Q: What surface of the target does the binder cover? The target is a bacterial response regulator, and the binder is a 94-residue minibinder.
Target sequence: MNSINLLIVDDEKRFLSTAKRLLDKRGMDTTICSNGPDALKILEECSIDVVLLDIKMPGGIDGMELLRRIRQERPDIEVILLTGHVSVESAVEGLKLGAFDYLLKPLTISEIQAKVEEAFARKQTKKEVARREEVDEGTDRPLTAGTRSTG
Starting binder sequence: SEQERKNFAASNVVMDMYRASKTPEELQAAVLARLASGKDGVTLSELLRILVKRLIREMDAGNKEAARVLHDAIAILFELHPELAKGGGQRPDN

Folding the sequences together gives this model.
Amino acid sequence: MNSINLLIVDDEKRFLSTAKRLLDKRGMDTTICSNGPDALKILEECSIDVVLLDIKMPGGIDGMELLRRIRQERPDIEVILLTGHVSVESAVEGLKLGAFDYLLKPLTISEIQAKVEEAFARKQTKKEVARREEVDEGTDRPLTAGTRSTG
Amino acid sequence: SEQERKNFAASNVVMDMYRASKTPEELQAAVLARLASGKDGVTLSELLRILVKRLIREMDAGNKEAARVLHDAIAILFELHPELAKGGGQRPDN
């Protein structure tokens, strides 16, 4: 079980079902949902490594608010913003809130997979550095990030 | 780092192109020509992300004039290529 636990949050149900099917065939463990409240429930109940998050969703909590909550409550989770419309202001806001990156729709499944793998690799690197600092008492150059800190 | 230097250099080139351009269309043409050359090895979407990250850096540093140049350049590149800024048509990997 070396699959990446991926959550995709997007209001386009055909995209969700297609992406889950194709990404699962590529070795991911993909969970999908179509709104912010369901995403929060999934994040409480399931182990998620990476979130692909559409900025603009109807109803409830919008994507920027969901990003803010994830970064505050689950800083170990990497968030990639996925959007069909970007303004300078929304791109700046998303990255300043701590999103790993943003991607412009439409994307191929290969492009999604590559970015998710990149985000997961960074998550694992941060986890390994934090663990080493707890065991090792002074390697000559590591940064001393706190446990669970994502930066 | 080497990647950070490349990204900084790429953003400087776009800022210089903006300052030299008389119209938004001139900036767009210059950027598209550079992307098509393959010299930087990035897509428009990747370049836009580099520019936004640079804009954040300049805003945090209080460099208001650099931030205004970047903001305007990014807006022009988004607006003049709405298909690419919207992620263009989906393209299969083949």

A: It covers a largely nonpolar patch formed by a helix, a strand and the neighboring loops. The binder's third helix lays V52, L55 and I56 against the target's V92, while binder R49 and D60 form salt bridges with target D101 and K96. From the fourth helix, H71, I74 and F78 gather around target V88. All structures and outcomes here are computed, and only experiments could confirm them.

Q: What happens when the binder takes L27F+E83R+Q90G?

A: This variant scores above the starting design and becomes the running best. Binder positions 27 and 83, in the second and fourth helices, have no steady contact with the target before or after. In the binder's tail, Q90 rests on target P106 and L107 and hydrogen bonds to the L107 backbone, and glycine gives all of that up. The contacts do not explain the gain, and no single change can be credited.

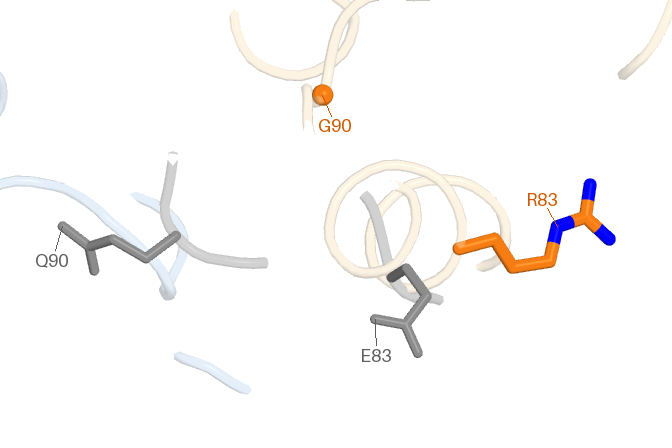
Q90G and E83R, with old side chains in gray and new ones in orange; target residues, blue in these close-ups, are too distant to be drawn here. In every panel, a dashed line is a polar contact in that particular model; the text goes by what most predictions agree on, which may be fewer bonds.

Q: And G90F, at that same tail position?

A: It scores about level with the running best, so the glycine stays. The phenylalanine reaches the target's F15, T18, L22, T108 and I109, where glycine has no lasting contact. Covering nonpolar surface often helps, but here it brings no clear predicted benefit.

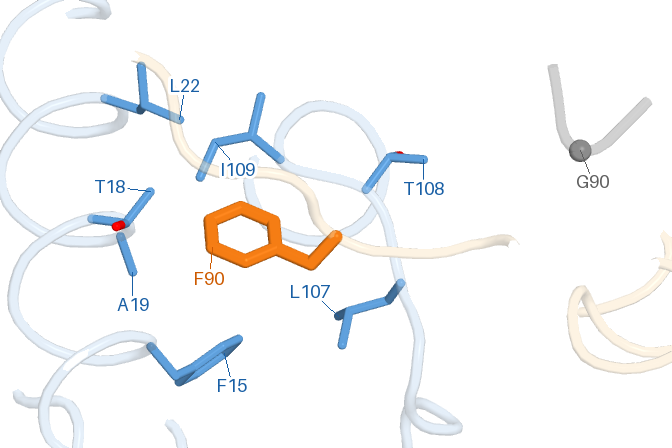
G90F beside target F15, T18, A19, L22, L107, T108 and I109.

Q: How does L48F+K53L+A85P fare?

A: It scores far below the running best. In the third helix, L48 only grazes target Y102 and L104, whereas phenylalanine settles on L104. Leucine at 53 keeps the lysine's contact with target L95 but has no charge. Binder position 85, in a loop, stays off the target, and binder F78 loses touch with target S87. Crowding, the missing charge or a stiffer loop could each contribute.

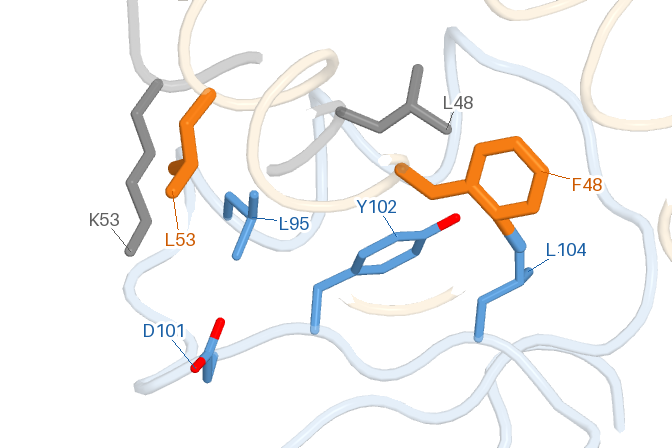
L48F and K53L with target L95, D101, Y102 and L104.

Q: What does P82Y do in the fourth helix?

A: It is predicted to stabilize the complex, and this variant becomes the running best. The proline makes no steady contact, while tyrosine lies against the target's H85. The binder also shifts on the target, and its F78 gains contact with target A91. The benefit may come from the new ring contact, from the adjusted fit, or from freeing the helix of a proline.

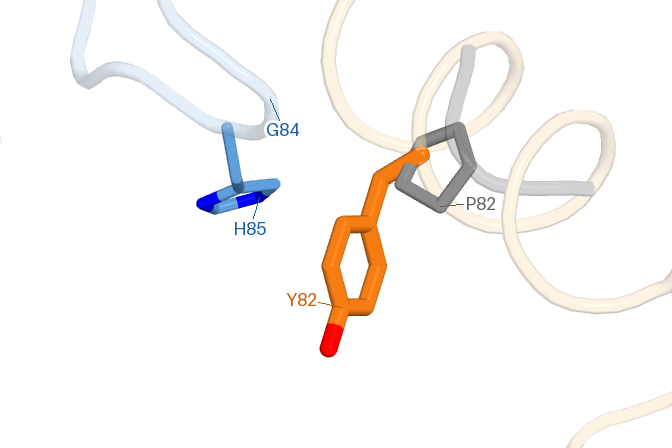
P82Y next to target G84 and H85.

Q: What about R49Q+D60N+I74M?

A: Together these changes are predicted to destabilize the complex. Glutamine at 49 still leans on target Y102, adds a hydrogen bond to its backbone, and removes a positive charge near target K115. However, asparagine at 60 only brushes target K96, where aspartate forms a salt bridge. Methionine at 74 keeps the contact with target V88, and binder F78 loses target A91. The broken salt bridge is a plausible cost, though it is not isolated here.

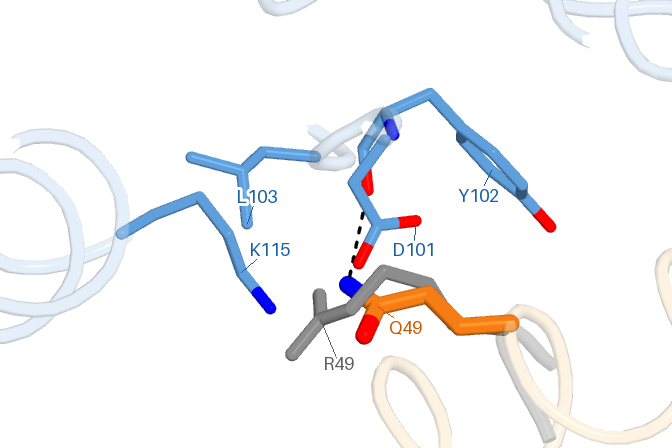
R49Q with target D101, Y102, L103 and K115.

Q: Where does L48K+I74P+H81E land?

A: Far below the running best. Lysine at 48 still hydrogen bonds to the backbone of target Y102 but lacks the leucine's contact with L104. In the fourth helix, proline at 74 lets go of target V88, and glutamate at 81 drops the histidine's contact with target L104. The binder shifts, and its R49, I56 and D60 part from target Y102, L95 and K96, respectively. A proline within a helix and two new charges beside a nonpolar patch are all likely liabilities.

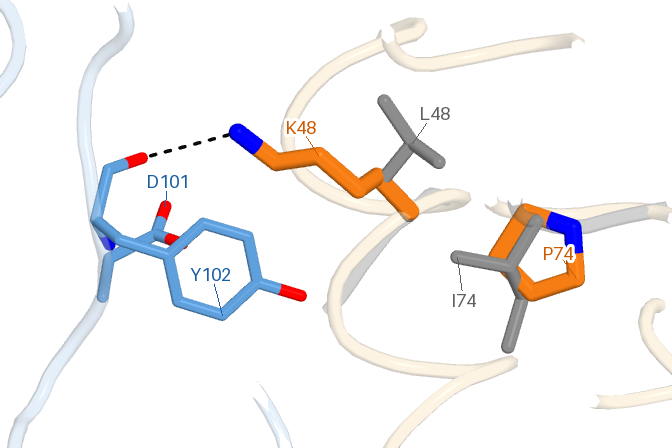
L48K and I74P, with target D101 and Y102.

Q: What is the result of T43S+R49E+V52A?

A: The variant scores far below the running best. No reliable placement on the target emerges, so its contacts cannot be described. In the running best, binder T43 sits in a loop without steady contact, R49 lies on target Y102, and V52 fits against target A91, V92 and Y102. Alanine would fill less of that central space, and glutamate would put a negative charge near target D101. Either might unsettle the interface.

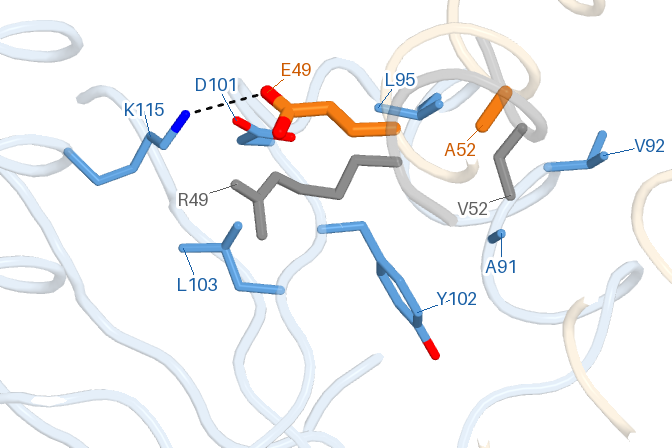
R49E and V52A with target A91, V92, L95, D101, Y102, L103 and K115.

Q: F78Y adds a hydroxyl to a ring in the fourth helix. What is its effect?

A: It is predicted to destabilize the complex. Binder F78 nestles among target V86, S87, V88, A91, Y102 and L104. Tyrosine keeps most of these neighbors but loses A91 and Y102. The pocket appears to suit a plain ring, perhaps because a hydroxyl needs both extra room and a hydrogen-bonding partner.

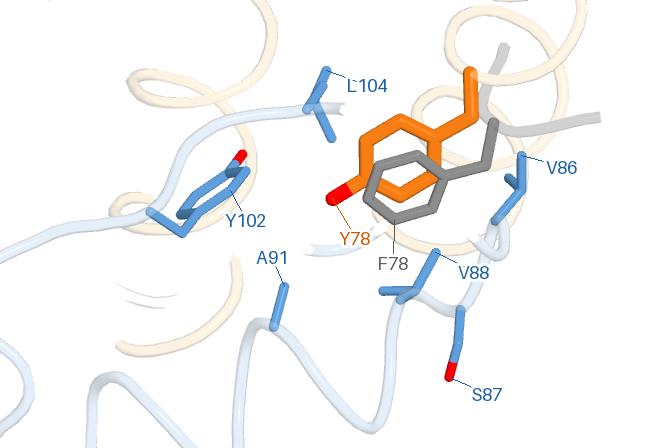
F78Y among target V86, S87, V88, A91, Y102 and L104.

Q: How does G90F do with tyrosine now at binder position 82?

A: This time it scores above the running best and is carried forward. Where glycine offers no steady contact, the ring lies on target F15, T18, A19, I109 and I112. Farther along the tail, binder D93 gains a salt bridge with target R26 and hydrogen bonds to T108 and S110. The ring seems to anchor the tail in a nonpolar hollow. Only P82Y separates this from the earlier G90F variant, so the shifted binder may present the ring more favorably.

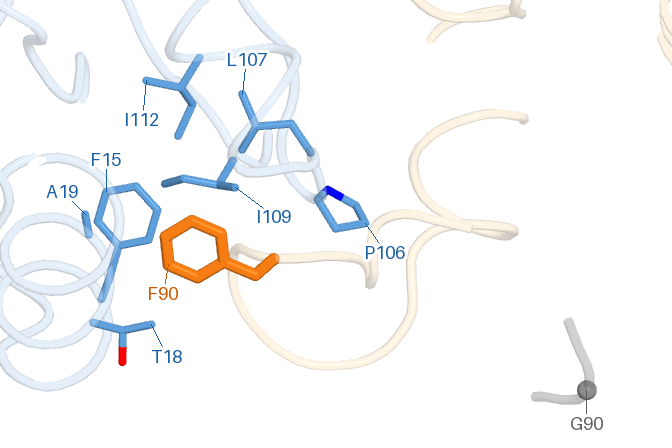
G90F with target F15, T18, A19, P106, L107, I109 and I112.

Q: What comes of E4D+L48N+Y82H?

A: This combination scores below the running best. Position 4, in the first helix, is off the target with either side chain. Asparagine at 48 only skims target Y102 and L104, and the backbone hydrogen bond to Y102 is gone. Histidine at 82 gives up the tyrosine's contact with target H85 and just reaches G84. Both losses could matter, and their shares cannot be separated.

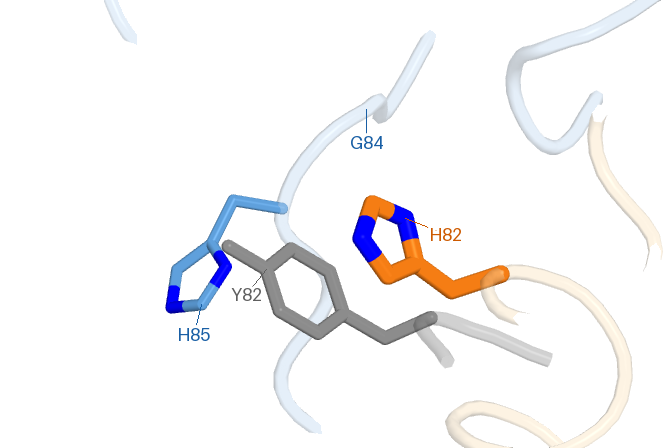
Y82H near target G84 and H85.

Q: And R91H, in the binder's tail?

A: The predicted complex is less stable with it. Binder R91 stretches along target P106, L107 and T108, hydrogen bonds to the P106 backbone and forms a salt bridge with E111. Histidine retains only the hydrogen bond between its own backbone and that of target L107. Shorter and mostly uncharged, it apparently cannot replace the arginine's reach or charge.

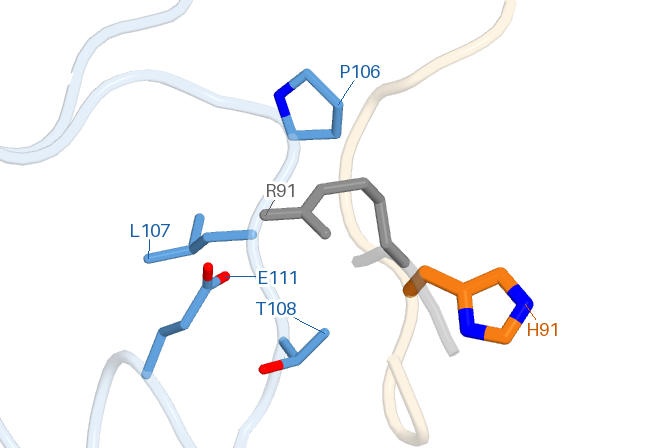
R91H with target P106, L107, T108 and E111.

Q: What does K53R do in the third helix?

A: It scores below the running best. Binder K53 lies on target L95 and, in this design, forms a salt bridge with D101. Arginine does both as well, so the contacts leave the drop unexplained.

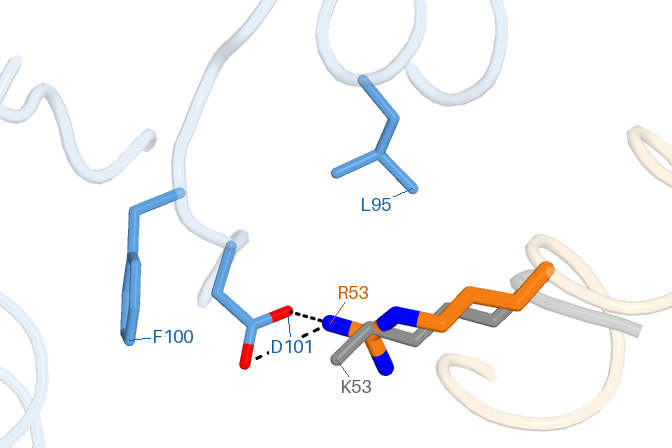
K53R with target L95, F100 and D101.

Q: How does R91I compare with the running best?

A: It is predicted to destabilize the complex. Isoleucine makes only glancing contact with target T108, losing the arginine's packing, its hydrogen bonds to P106 and L107, and its salt bridge with E111. Taken with the histidine result, this suggests that the position needs a long, positively charged side chain.

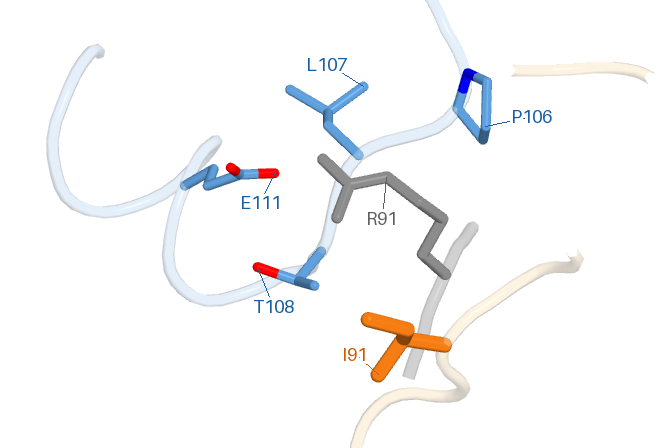
R91I with target P106, L107, T108 and E111.

Q: What happens with D60P?

A: It scores far below the running best. The aspartate's salt bridge with target K96 disappears, and proline makes no steady contact in its place. Proline also lacks the backbone hydrogen that a helix relies on, so it may distort the third helix, which carries much of the interface. The size of the drop therefore need not reflect the salt bridge alone.

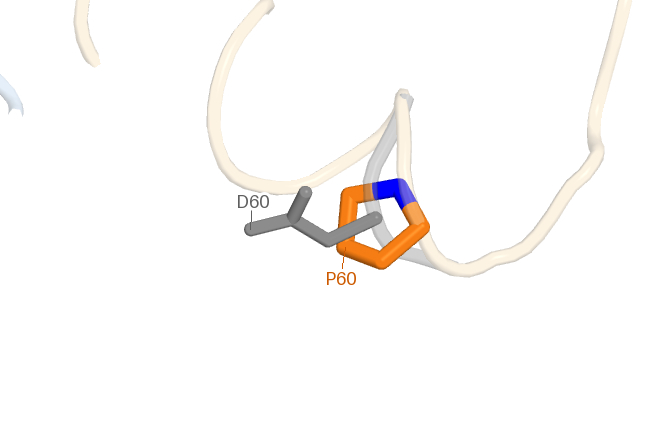
D60P, with no target residue near enough to be drawn.

Q: What about R49I on its own?

A: The change is predicted to destabilize the complex. In the running best, binder R49 forms a salt bridge with target D101 and lies on Y102, despite the like charge of K115 nearby. Isoleucine keeps only the Y102 contact. Its binder neighbors also loosen, with L48 losing its backbone hydrogen bond to target Y102 and V52 no longer resting on that residue. The arginine seems to contribute more than any repulsion from K115 costs.

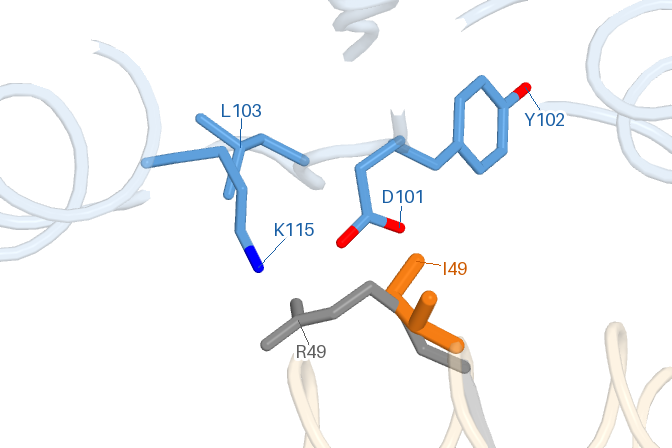
R49I with target D101, Y102, L103 and K115.

Q: And F78M?

A: Methionine scores below phenylalanine here. It still touches target V86 and V88, but loses S87, A91, Y102 and L104. A slender, flexible chain probably cannot fill this pocket as a flat ring does.

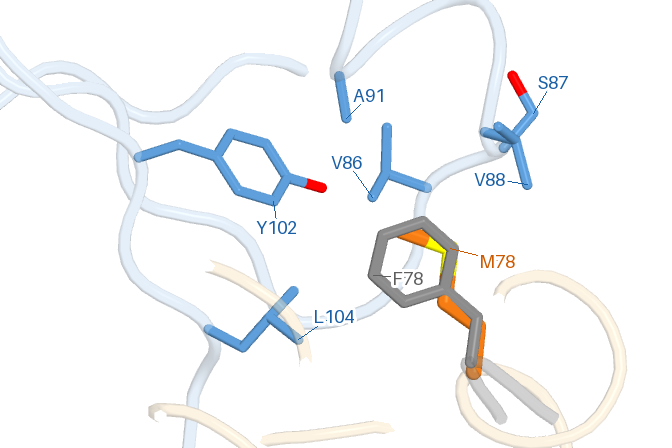
F78M among target V86, S87, V88, A91, Y102 and L104.

Q: Which design is best overall?

A: The one carrying L27F+P82Y+E83R+Q90F, with position 90 having passed through glycine. It scores far above the starting design, and its interface is predicted with confidence.
Final binder sequence: SEQERKNFAASNVVMDMYRASKTPEEFQAAVLARLASGKDGVTLSELLRILVKRLIREMDAGNKEAARVLHDAIAILFELHYRLAKGGGFRPDN

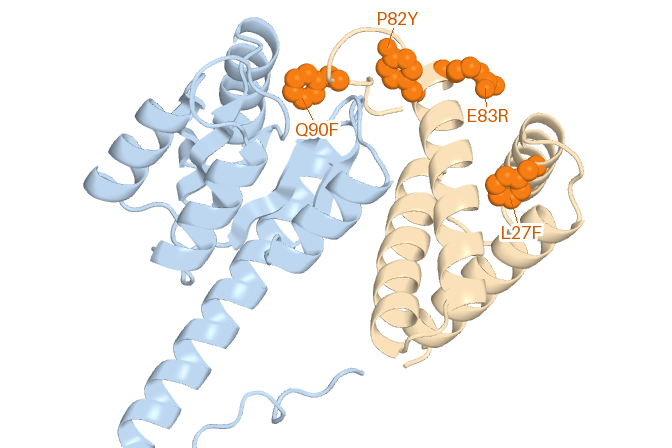
The final complex, with the target in pale blue, the binder in pale orange and side chains that differ from the start as orange spheres.

Q: What does this target want from a binder?

A: The predictions favor a nonpolar core with charged partners around its rim. Binder V52, L55, I56 and M59 cover target V92, and H71 and I74 cover V88, although none of these is changed alone. Position 78 prefers phenylalanine to tyrosine or methionine. Tyrosine at 82 adds contact with target H85, and with it present, phenylalanine at 90 is favored in the hollow by target F15, I109 and I112. At the rim, the preferred binder residues are R49 and K53 facing target D101, D60 facing K96, and R91 facing E111, with D93 also meeting R26.

The predictions argue against removing those rim charges at 49, 60 and 91, and against proline at helical positions 60 and 74. Variants that replace binder L48 or shrink V52 also score lower, though always alongside other changes. Even arginine for lysine at 53 is disfavored, so similar chemistry is no guarantee of an equally good predicted fit.